# Minibinder variants against a bacterial sensory transduction regulator

The target was a bacterial sensory transduction regulator from Dialister.

Target sequence: MSDNTIPFPQGNHTKNVKADMFEKYMKDEGLNFFRRQETHDSYDTIVFMTAIPAGKHHKLVAAVITDNSMYTLLRIHLGTAPKGPARKTFLAFLNDLNAHHAIVKYSIGSDENVFLDVTFTTRPENFDPATIRTTMDIVVYQLSQTYDDIARRLDKPGDETNGFSL

Starting binder: MSAAALGLRLFAELGPDEAVEALERYARRRGRPVDDEIEPIYALVRSLAEDGRRYFGLPPDPR

Predicted complex (target, then binder):
């Protein structure tokens, strides 16, 4: 990568080098369970997606979202927030989870989707894929212990709603 | 259901490559463009990435 010249403001300044580093790490470790998806946006965002186990019988989408900035996001989609009075109880439950898990953030995002997020902030040249992998392992373990309780509090996925139509 | 919601369901149930392959096989059996039938995966990707930008305070993609 480095050479004897200062790079011009062409592709190299806006290129997402973190995605290349993450992909190389995965290959070197023999890991092939992520699907790489390019977005072709101005930040050269590249998303690595997979399914992870959670609780007793659940599988969730996990994504490592990289771009040309110092920020990288590990995001796991947990489900949809409950409606009506249960929503306030659910928010208190998420607050309690956040109080007991220092490195993660549970939140209700757009369209009432519920996420578990971890943000990594490093300059791209200092990006460390192994840290993301270690964090993902910690998150998978945490969800193996707690997700069934979370799932009971989420909006029902519609498999128990006879005649329910959306 | 929304394309993104379908993408989430397929991805979680089948895994990444299998979800795409299932949609591709379905498109081919029906004689339809594969890109049209894998839109659920693209919608999922866009939803995940756009939400992340708001957390970082980054400007939205101008598209």
């Amino acid at each position: 990568m480095s050479d004897n010249t200062i790079p011009f403001p062409q592709g190299n300044h806006t290129k997402n080098v973190k995605a290349d580093m993450f992909e190389k790490y995965m290959k070197d470790e023999g890991l092939n369970f992520f699907r790489r998806q390019e977005t072709h946006d101005s930040y050269d965002t590249i998303v690595f997606m997979t399914a992870i186990p959670a609780g007793k019988h659940h599988k969730l989408v996990a994504a490592v979202i990289t771009d040309n900035s110092m920020y990288t996001l590990l995001r796991i989609h947990l489900g949809t927030a409950p409606k009506g009075p249960a929503r306030k109880t659910f928010l208190a439950f998420l607050n309690d989870l956040n109080a007991h898990h220092a490195i993660v953030k549970y939140s209700i995002g757009s369209d009432e989707n519920v996420f578990l997020d971890v943000t990594f902030t490093t300059r791209p040249e200092n990006f460390d894929p192994a840290t993301i992998r270690t964090t993902m392992d910690i998150v998978v373990y945490q969800l193996s212990q707690t997700y069934d309780d979370i799932a009971r509090r989420l909006d029902k996925p519609g498999d128990e709603t006879n005649g329910f139509s959306l | 259901m929304s394309a993104a919601a379908l993408g989430l369901r397929l991805f979680a149930e089948l895994g990444p490559d299998e979800a795409v392959e299932a949609l591709e096989r379905y498109a081919r059996r029906r004689g339809r463009p594969v890109d049209d039938e894998i839109e659920p995966i693209y919608a999922l990707v866009r939803s995940l990435a756009e939400d992340g930008r708001r957390y970082f305070g980054l400007p939205p993609d101008p598209r």

All structures and binding outcomes described here were computed, not measured.

## Helix contacts with the target's strands

The first design put Asp51Asn into the starting binder and ranked worse. In helix 3, Asp51 had formed a salt bridge with target Arg75 and a hydrogen bond to target Ser110. The variant could not be placed reliably on the target. Asparagine has a similar shape but no charge, so the charge probably mattered. The starting binder remained the template, the best design so far and the base for the next.

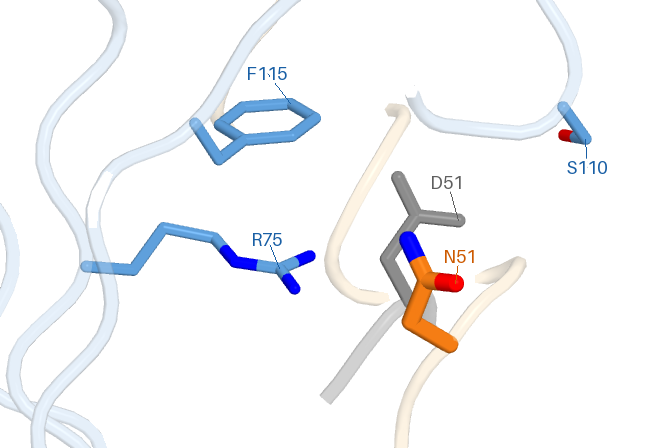
Asp51Asn, with the old side chain in gray, the new one in orange, and target Arg75, Ser110 and Phe115 in blue. The close-ups each come from a single predicted structure, whose polar contacts are dashed; some don't hold up in repeat predictions, and the text doesn't count them.

Leu8Lys and Arg63Tyr together weakened the modelled interaction. Leu8, in helix 1, had rested against target Val61 and His77, while Arg63 in the binder's tail had no consistent partner. No dependable complex emerged. Burying a charge beside valine may have been costly, but neither mutation was tested alone.

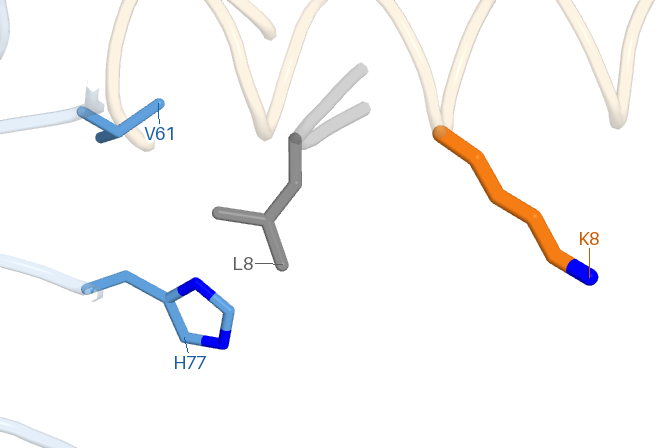
Leu8Lys, laid onto the template's pose beside target Val61 and His77.

Tyr55Arg, in helix 3, ranked lower. The tyrosine had lain against target Arg75 and Asp117 and hydrogen-bonded to Ser107. With the variant's placement uncertain, one plausible reading was that it gave up an aromatic surface and brought a like charge near target Arg75.

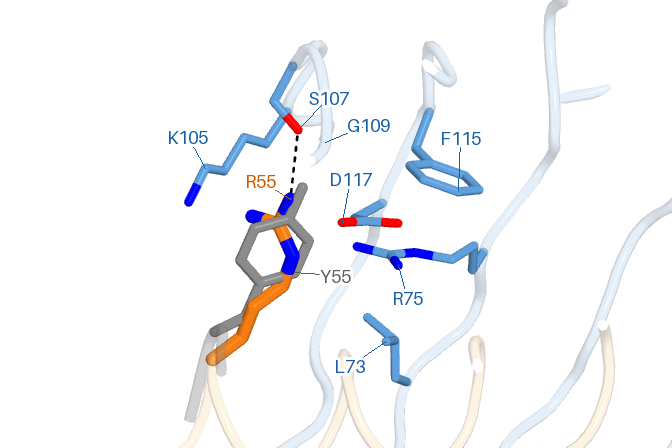
Tyr55Arg among target Leu73, Arg75, Lys105, Ser107 and Asp117.

The pair Ala12Met and Leu44Phe was expected to hurt binding. Ala12 in helix 1 had touched target Leu60, and Leu44 in helix 3 had touched target Met49. Both mutations added bulk and might have crowded the interface, although there was no trustworthy model to confirm this.

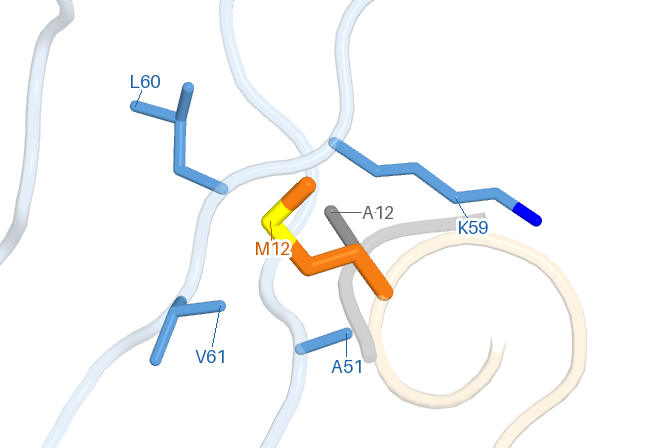
Ala12Met, superimposed on the template's pose near target Ala51, Lys59, Leu60 and Val61.

With Val20Ile in helix 2, the design ranked worse, leaving the template unchanged. Val20 had sat against target Arg35. Isoleucine is only one carbon larger, so space there may have been tight, but the prediction settled on no clear binding arrangement.

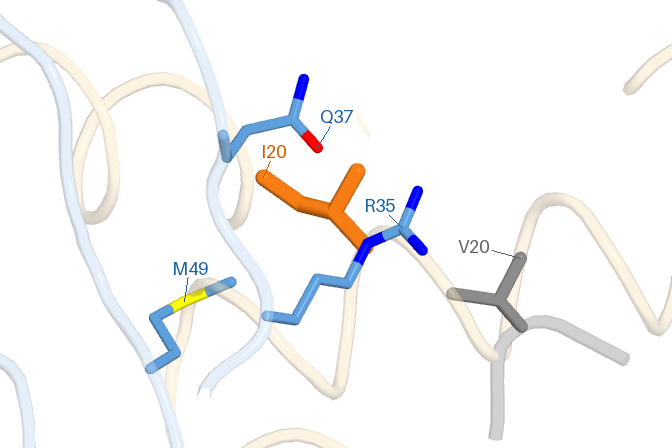
Val20Ile, overlaid on the template's pose with target Arg35, Gln37 and Met49.

Phe11Val, in helix 1, made the modelled interaction far stronger. The phenylalanine had contacted target Arg35, Met49, Thr50 and Val61, whereas valine reached only Val61. Elsewhere, binder Pro16 gained contact with target Met49, and binder Leu48 with target Ala63. The ring may have been too large for its site, with the smaller hydrophobic residue letting the helices seat better. A side chain that touches many neighbors does not necessarily fit among them. This design became the template.

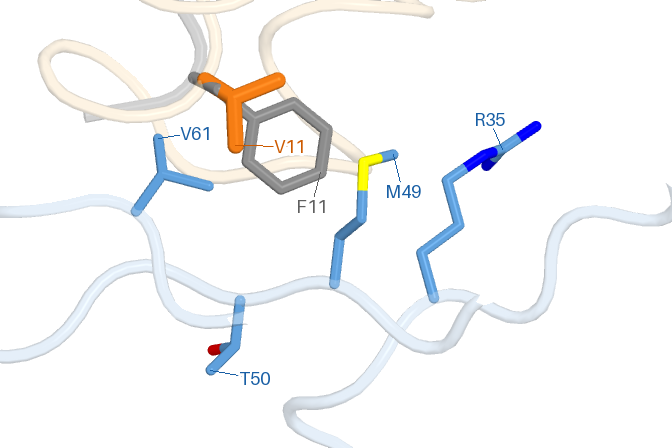
Phe11Val facing target Arg35, Met49, Thr50 and Val61.

## The target's C-terminal tail and the Tyr71 patch

The design combining Tyr26Arg and Ser47Met ranked higher. Neither original residue had held a steady contact. Arg26, in helix 2, now lay along target Phe164 and Leu166 and hydrogen-bonded to the backbone of Ser165, a role suited to arginine's long aliphatic stem and polar tip. Binder Arg29 also bonded to the backbone of target Leu166.

In helix 3, Met47 reached target Asn113 and Phe115. Its neighbor Leu48 left target Met49, Ala63 and Ile65 for packing and a backbone hydrogen bond with Arg75. The broader interface probably explained the gain, though the credit could not be divided. Both mutations joined Val11 in the template.

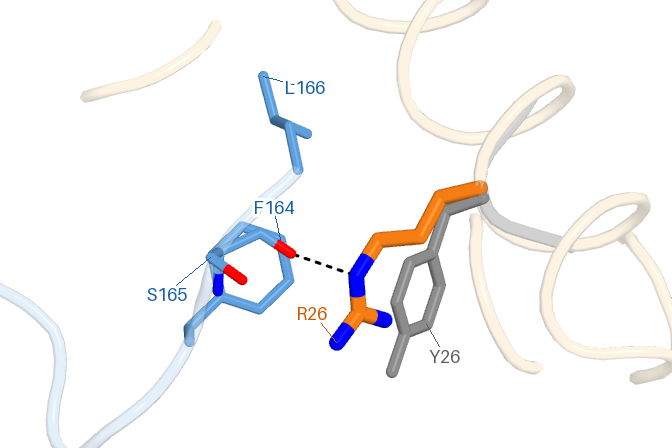
Tyr26Arg alongside target Phe164, Ser165 and Leu166.

Phe56Tyr with Leu58Asp left the ranking about the same, and neither was kept. At the end of helix 3, Phe56 had touched target Tyr71, Leu73 and Thr119, but tyrosine retained only Tyr71. In the following loop, Asp58 lost the leucine's contact with that same target ring. Hydrogen bonds to target Ser42 and Tyr43 also disappeared, perhaps offset by a regained salt bridge between binder Asp51 and target Arg75.

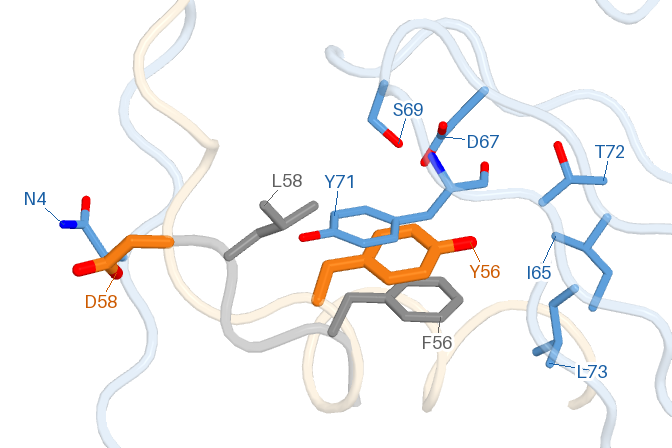
Phe56Tyr and Leu58Asp near target Ile65, Asp67, Tyr71 and Leu73.

Leu6Phe in helix 1 and Asp17Glu in helix 2 made little predicted difference and were set aside. Phe6 kept the leucine's contact with target Phe164 and added Ser165, while Glu17 preserved the salt bridge to target Arg35. Target Phe164 gained binder Met1 but lost binder Leu10, Leu23 and Arg26, suggesting that packing had been redistributed without benefit.

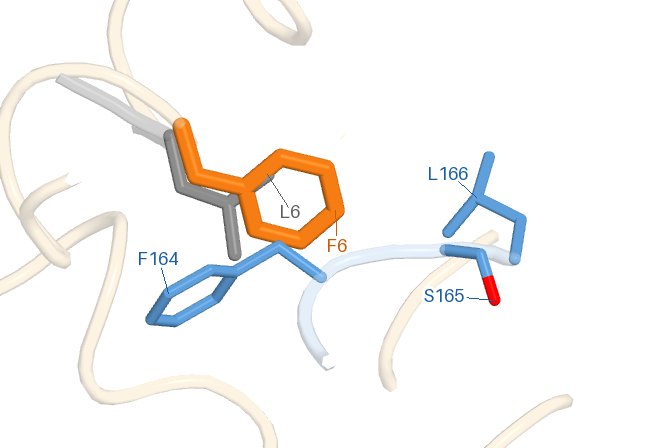
Leu6Phe next to target Phe164, Ser165 and Leu166.

## The strand surface around Met49 and Arg75

Leu44Phe on its own ranked level with the template and was not adopted. The ring kept the contact with target Met49 and extended to Val61, while binder Met47 lost target Phe115. This tolerance cast suspicion on Ala12Met in the earlier pair, but that design had also contained Phe11, which may have left less room for another ring.

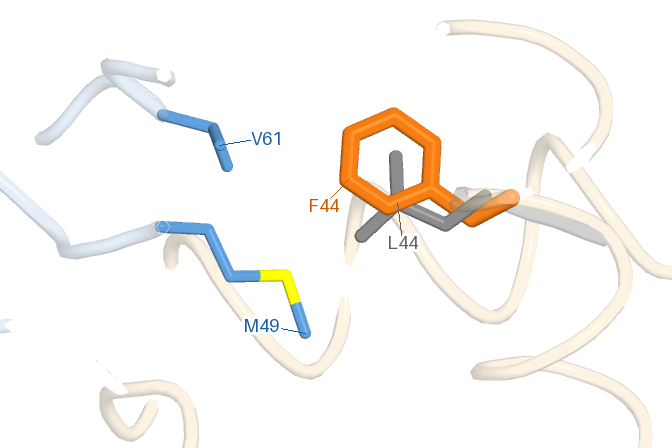
Leu44Phe with target Met49 and Val61.

After Leu48Met and Arg53Lys, both in helix 3, the modelled interaction was essentially unchanged. Met48 stayed against target Arg75 and added His77. Lys53 kept the arginine's salt bridge to target Asp41 and formed another with Asp67, so either base appeared to suit this acidic region. Binder Tyr55 and Phe56 lost some packing, possibly cancelling the gains, and the template stood.

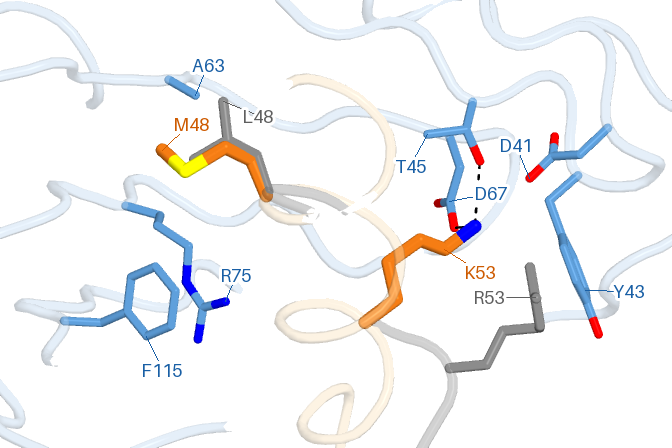
Arg53Lys and Leu48Met among target Asp41, Tyr43, Thr45, Asp67 and Arg75.

Met47Glu was expected neither to help nor to hurt. Glutamate gave up the methionine's contacts with target Asn113 and Phe115 and sat near the like charge of target Asp111. Meanwhile, binder Leu48 moved from target Arg75 back to Met49, Ala63 and Ile65, which may have compensated. Methionine was retained, but its dispensability hinted that Tyr26Arg had mattered more in their joint design.

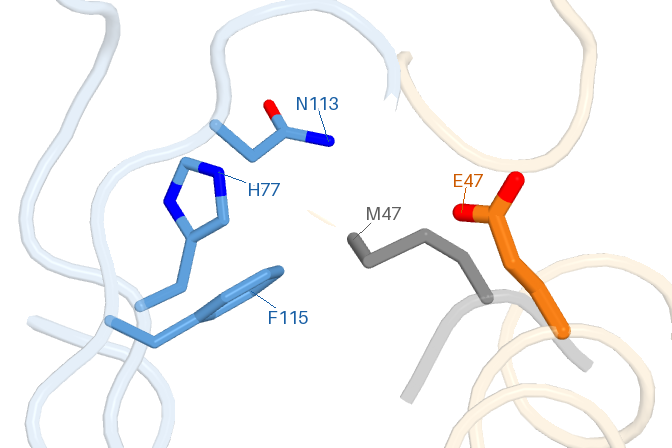
Met47Glu near target His77, Asn113 and Phe115.

Leu8Ala ranked about the same and was not carried forward. Alanine only grazed target Val61 and His77, against which leucine had packed. The full leucine side chain therefore seemed unnecessary in this template. If Leu8Lys had caused the earlier drop, lysine's charge or length was a likelier reason than lost packing.

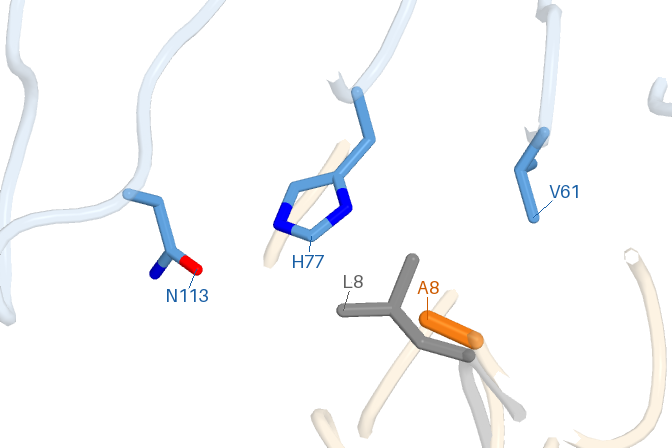
Leu8Ala opposite target Val61, His77 and Asn113.

## The interface around Tyr71, Arg35 and Ser42

Phe56Leu strengthened the modelled interaction. Leucine held on to target Tyr71 and Thr119 while releasing Leu73. Binder Asp51 regained its salt bridge to target Arg75 as binder Leu48 lost its backbone hydrogen bond there, and binder Asp61 came against target Asp41. A compact aliphatic residue may have fitted this patch better than either aromatic ring, though the contacts alone did not establish why. Leu56 entered the template.

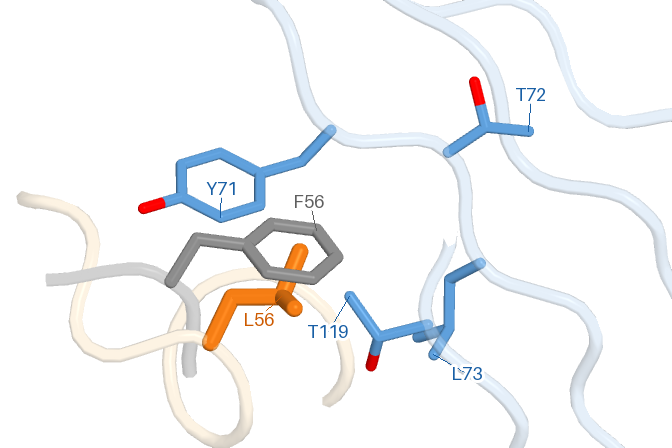
Phe56Leu beside target Tyr71, Thr72, Leu73 and Thr119.

The design with Gly15Ile and Asp17Arg ranked far lower and was dropped. Asp17 had been paired with target Arg35, and arginine replaced that salt bridge with a hydrogen bond to the backbone of target Asn32. In the loop before helix 2, Gly15 had brushed target Ala51, while isoleucine brushed Phe33. Binder Ala12, Ala22 and Leu23 also lost their respective contacts with target Leu60, Leu166 and Phe164. Charge repulsion, strain from a branched residue in a glycine turn, or both could have shifted the helices.

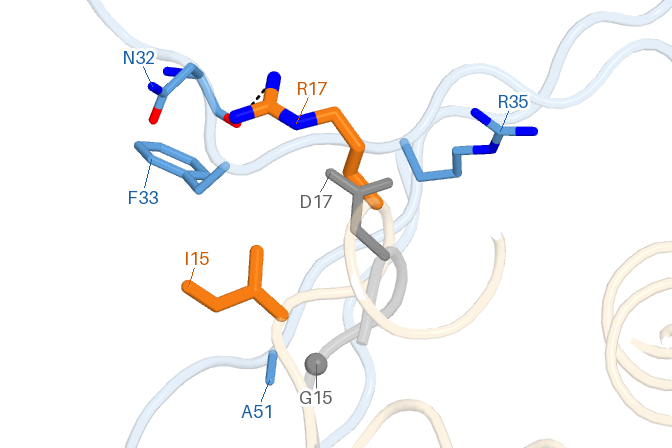
Asp17Arg and Gly15Ile with target Asn32, Phe33, Arg35 and Ala51.

Pro62Arg, in the binder's tail, had no appreciable effect on the ranking and was not kept. Proline had only skimmed target Ser42 and Tyr43, and arginine likewise skimmed Ser42. New hydrogen bonds from other binder residues to target Thr45 and Ser42 brought no predicted advantage.

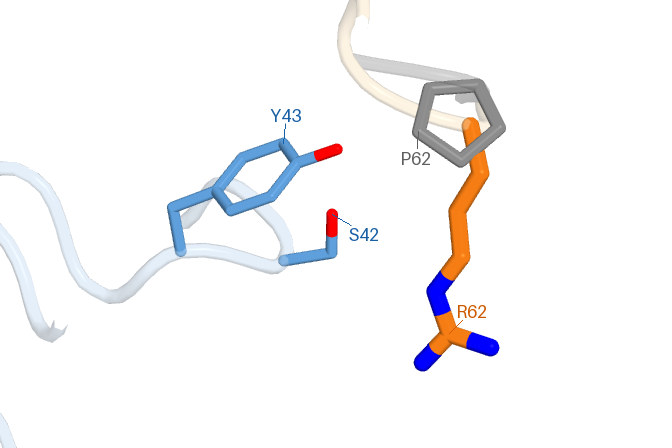
Pro62Arg by target Ser42 and Tyr43.

The modelled interaction held steady with Asp17Asn, so aspartate stayed. Asparagine traded the salt bridge with target Arg35 for a hydrogen bond and packing against the same residue. As glutamate had also been tolerated, position 17 appeared to accept a compatible polar partner for that arginine, with or without a negative charge.

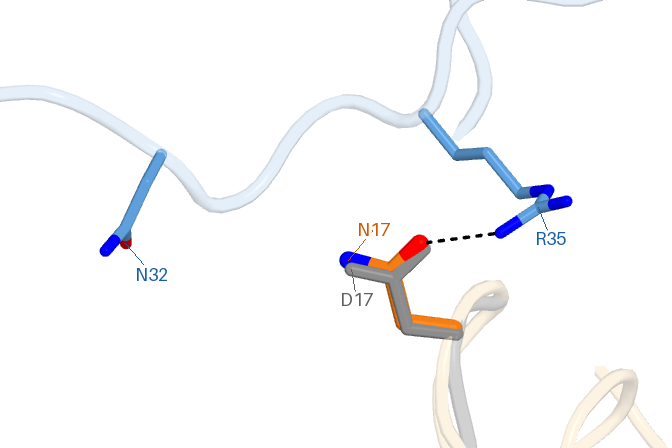
Asp17Asn next to target Asn32 and Arg35.

## Along helix 3

Arg54Lys ranked on a par with the template, which was retained. Both side chains made only glancing contact with target Ser110, consistent with a conservative swap at the rim of the interface.

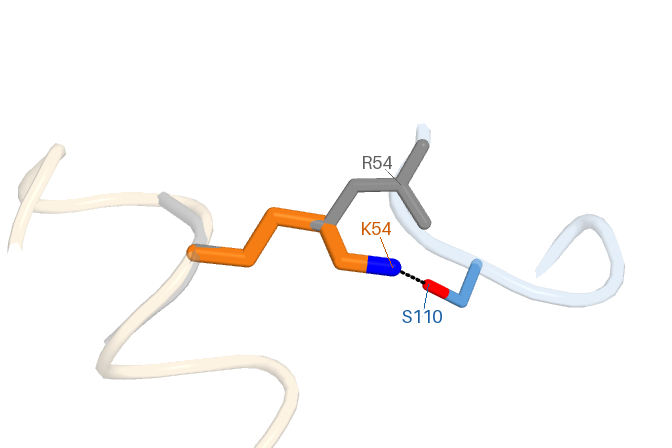
Arg54Lys near target Ser110.

Leu48Ala was predicted to be roughly neutral and was not adopted. Leucine had leaned on target Arg75, whereas alanine scarcely reached target Val47, Met49 and Ile65. Binder Ala49 gained contact with target Thr45, and binder Asp51 lost its salt bridge. That bridge thus seemed dispensable here, even though replacing Asp51 had hurt the starting binder's ranking.

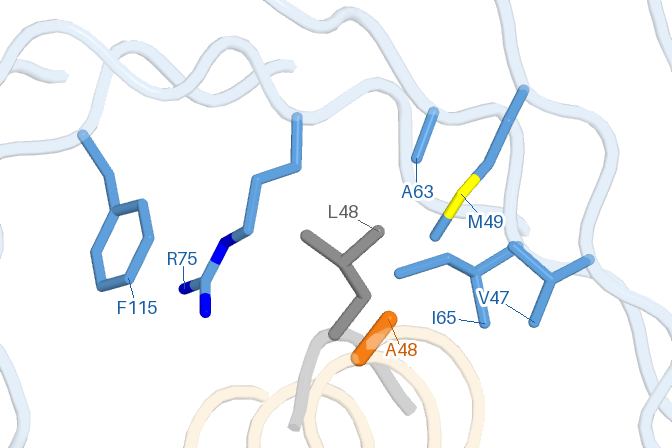
Leu48Ala among target Val47, Met49, Ala63, Ile65, Arg75 and Phe115.

## The whole interface

The best design carried Phe11Val, Tyr26Arg, Ser47Met and Phe56Leu. It ranked far better than the starting binder, and its interface was predicted with confidence.

Final binder: MSAAALGLRLVAELGPDEAVEALERRARRRGRPVDDEIEPIYALVRMLAEDGRRYLGLPPDPR

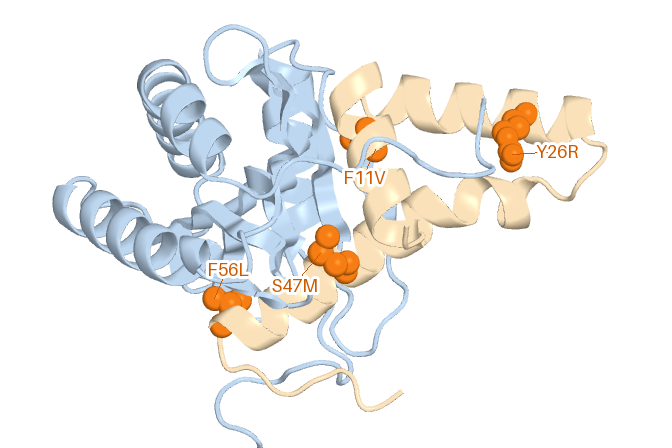
The final complex, with the target in pale blue, the binder in pale orange and the side chains that differ from the start as orange spheres.

Against this target's strands, the predictions favored hydrophobic side chains of modest size, above all valine at binder position 11 facing target Val61, followed by leucine at 56 facing target Tyr71 and Thr119. Binder Leu44 and Val45 covered target Met49, and tyrosine was preferred to arginine at binder position 55. The favored design also engaged the target's tail, with binder Leu6, Leu10 and Leu23 around target Phe164, and binder Arg26 and Arg29 bonding to the tail's backbone.

Among polar binder positions, the predictions supported aspartate at 51 near target Arg75 and Ser110, an acid or amide at 17 facing target Arg35, and either arginine or lysine at 53. Positions 8 and 48 each tolerated alanine, and 44, 47, 54 and 62 also allowed a substitution.

The models argued against phenylalanine at binder position 11 and, at least in the starting background, against Asn51, Arg55 and Ile20. They also disfavored Lys8 with Tyr63, Met12 with Phe44, and especially Ile15 with Arg17, although those warnings applied to each pair as a whole.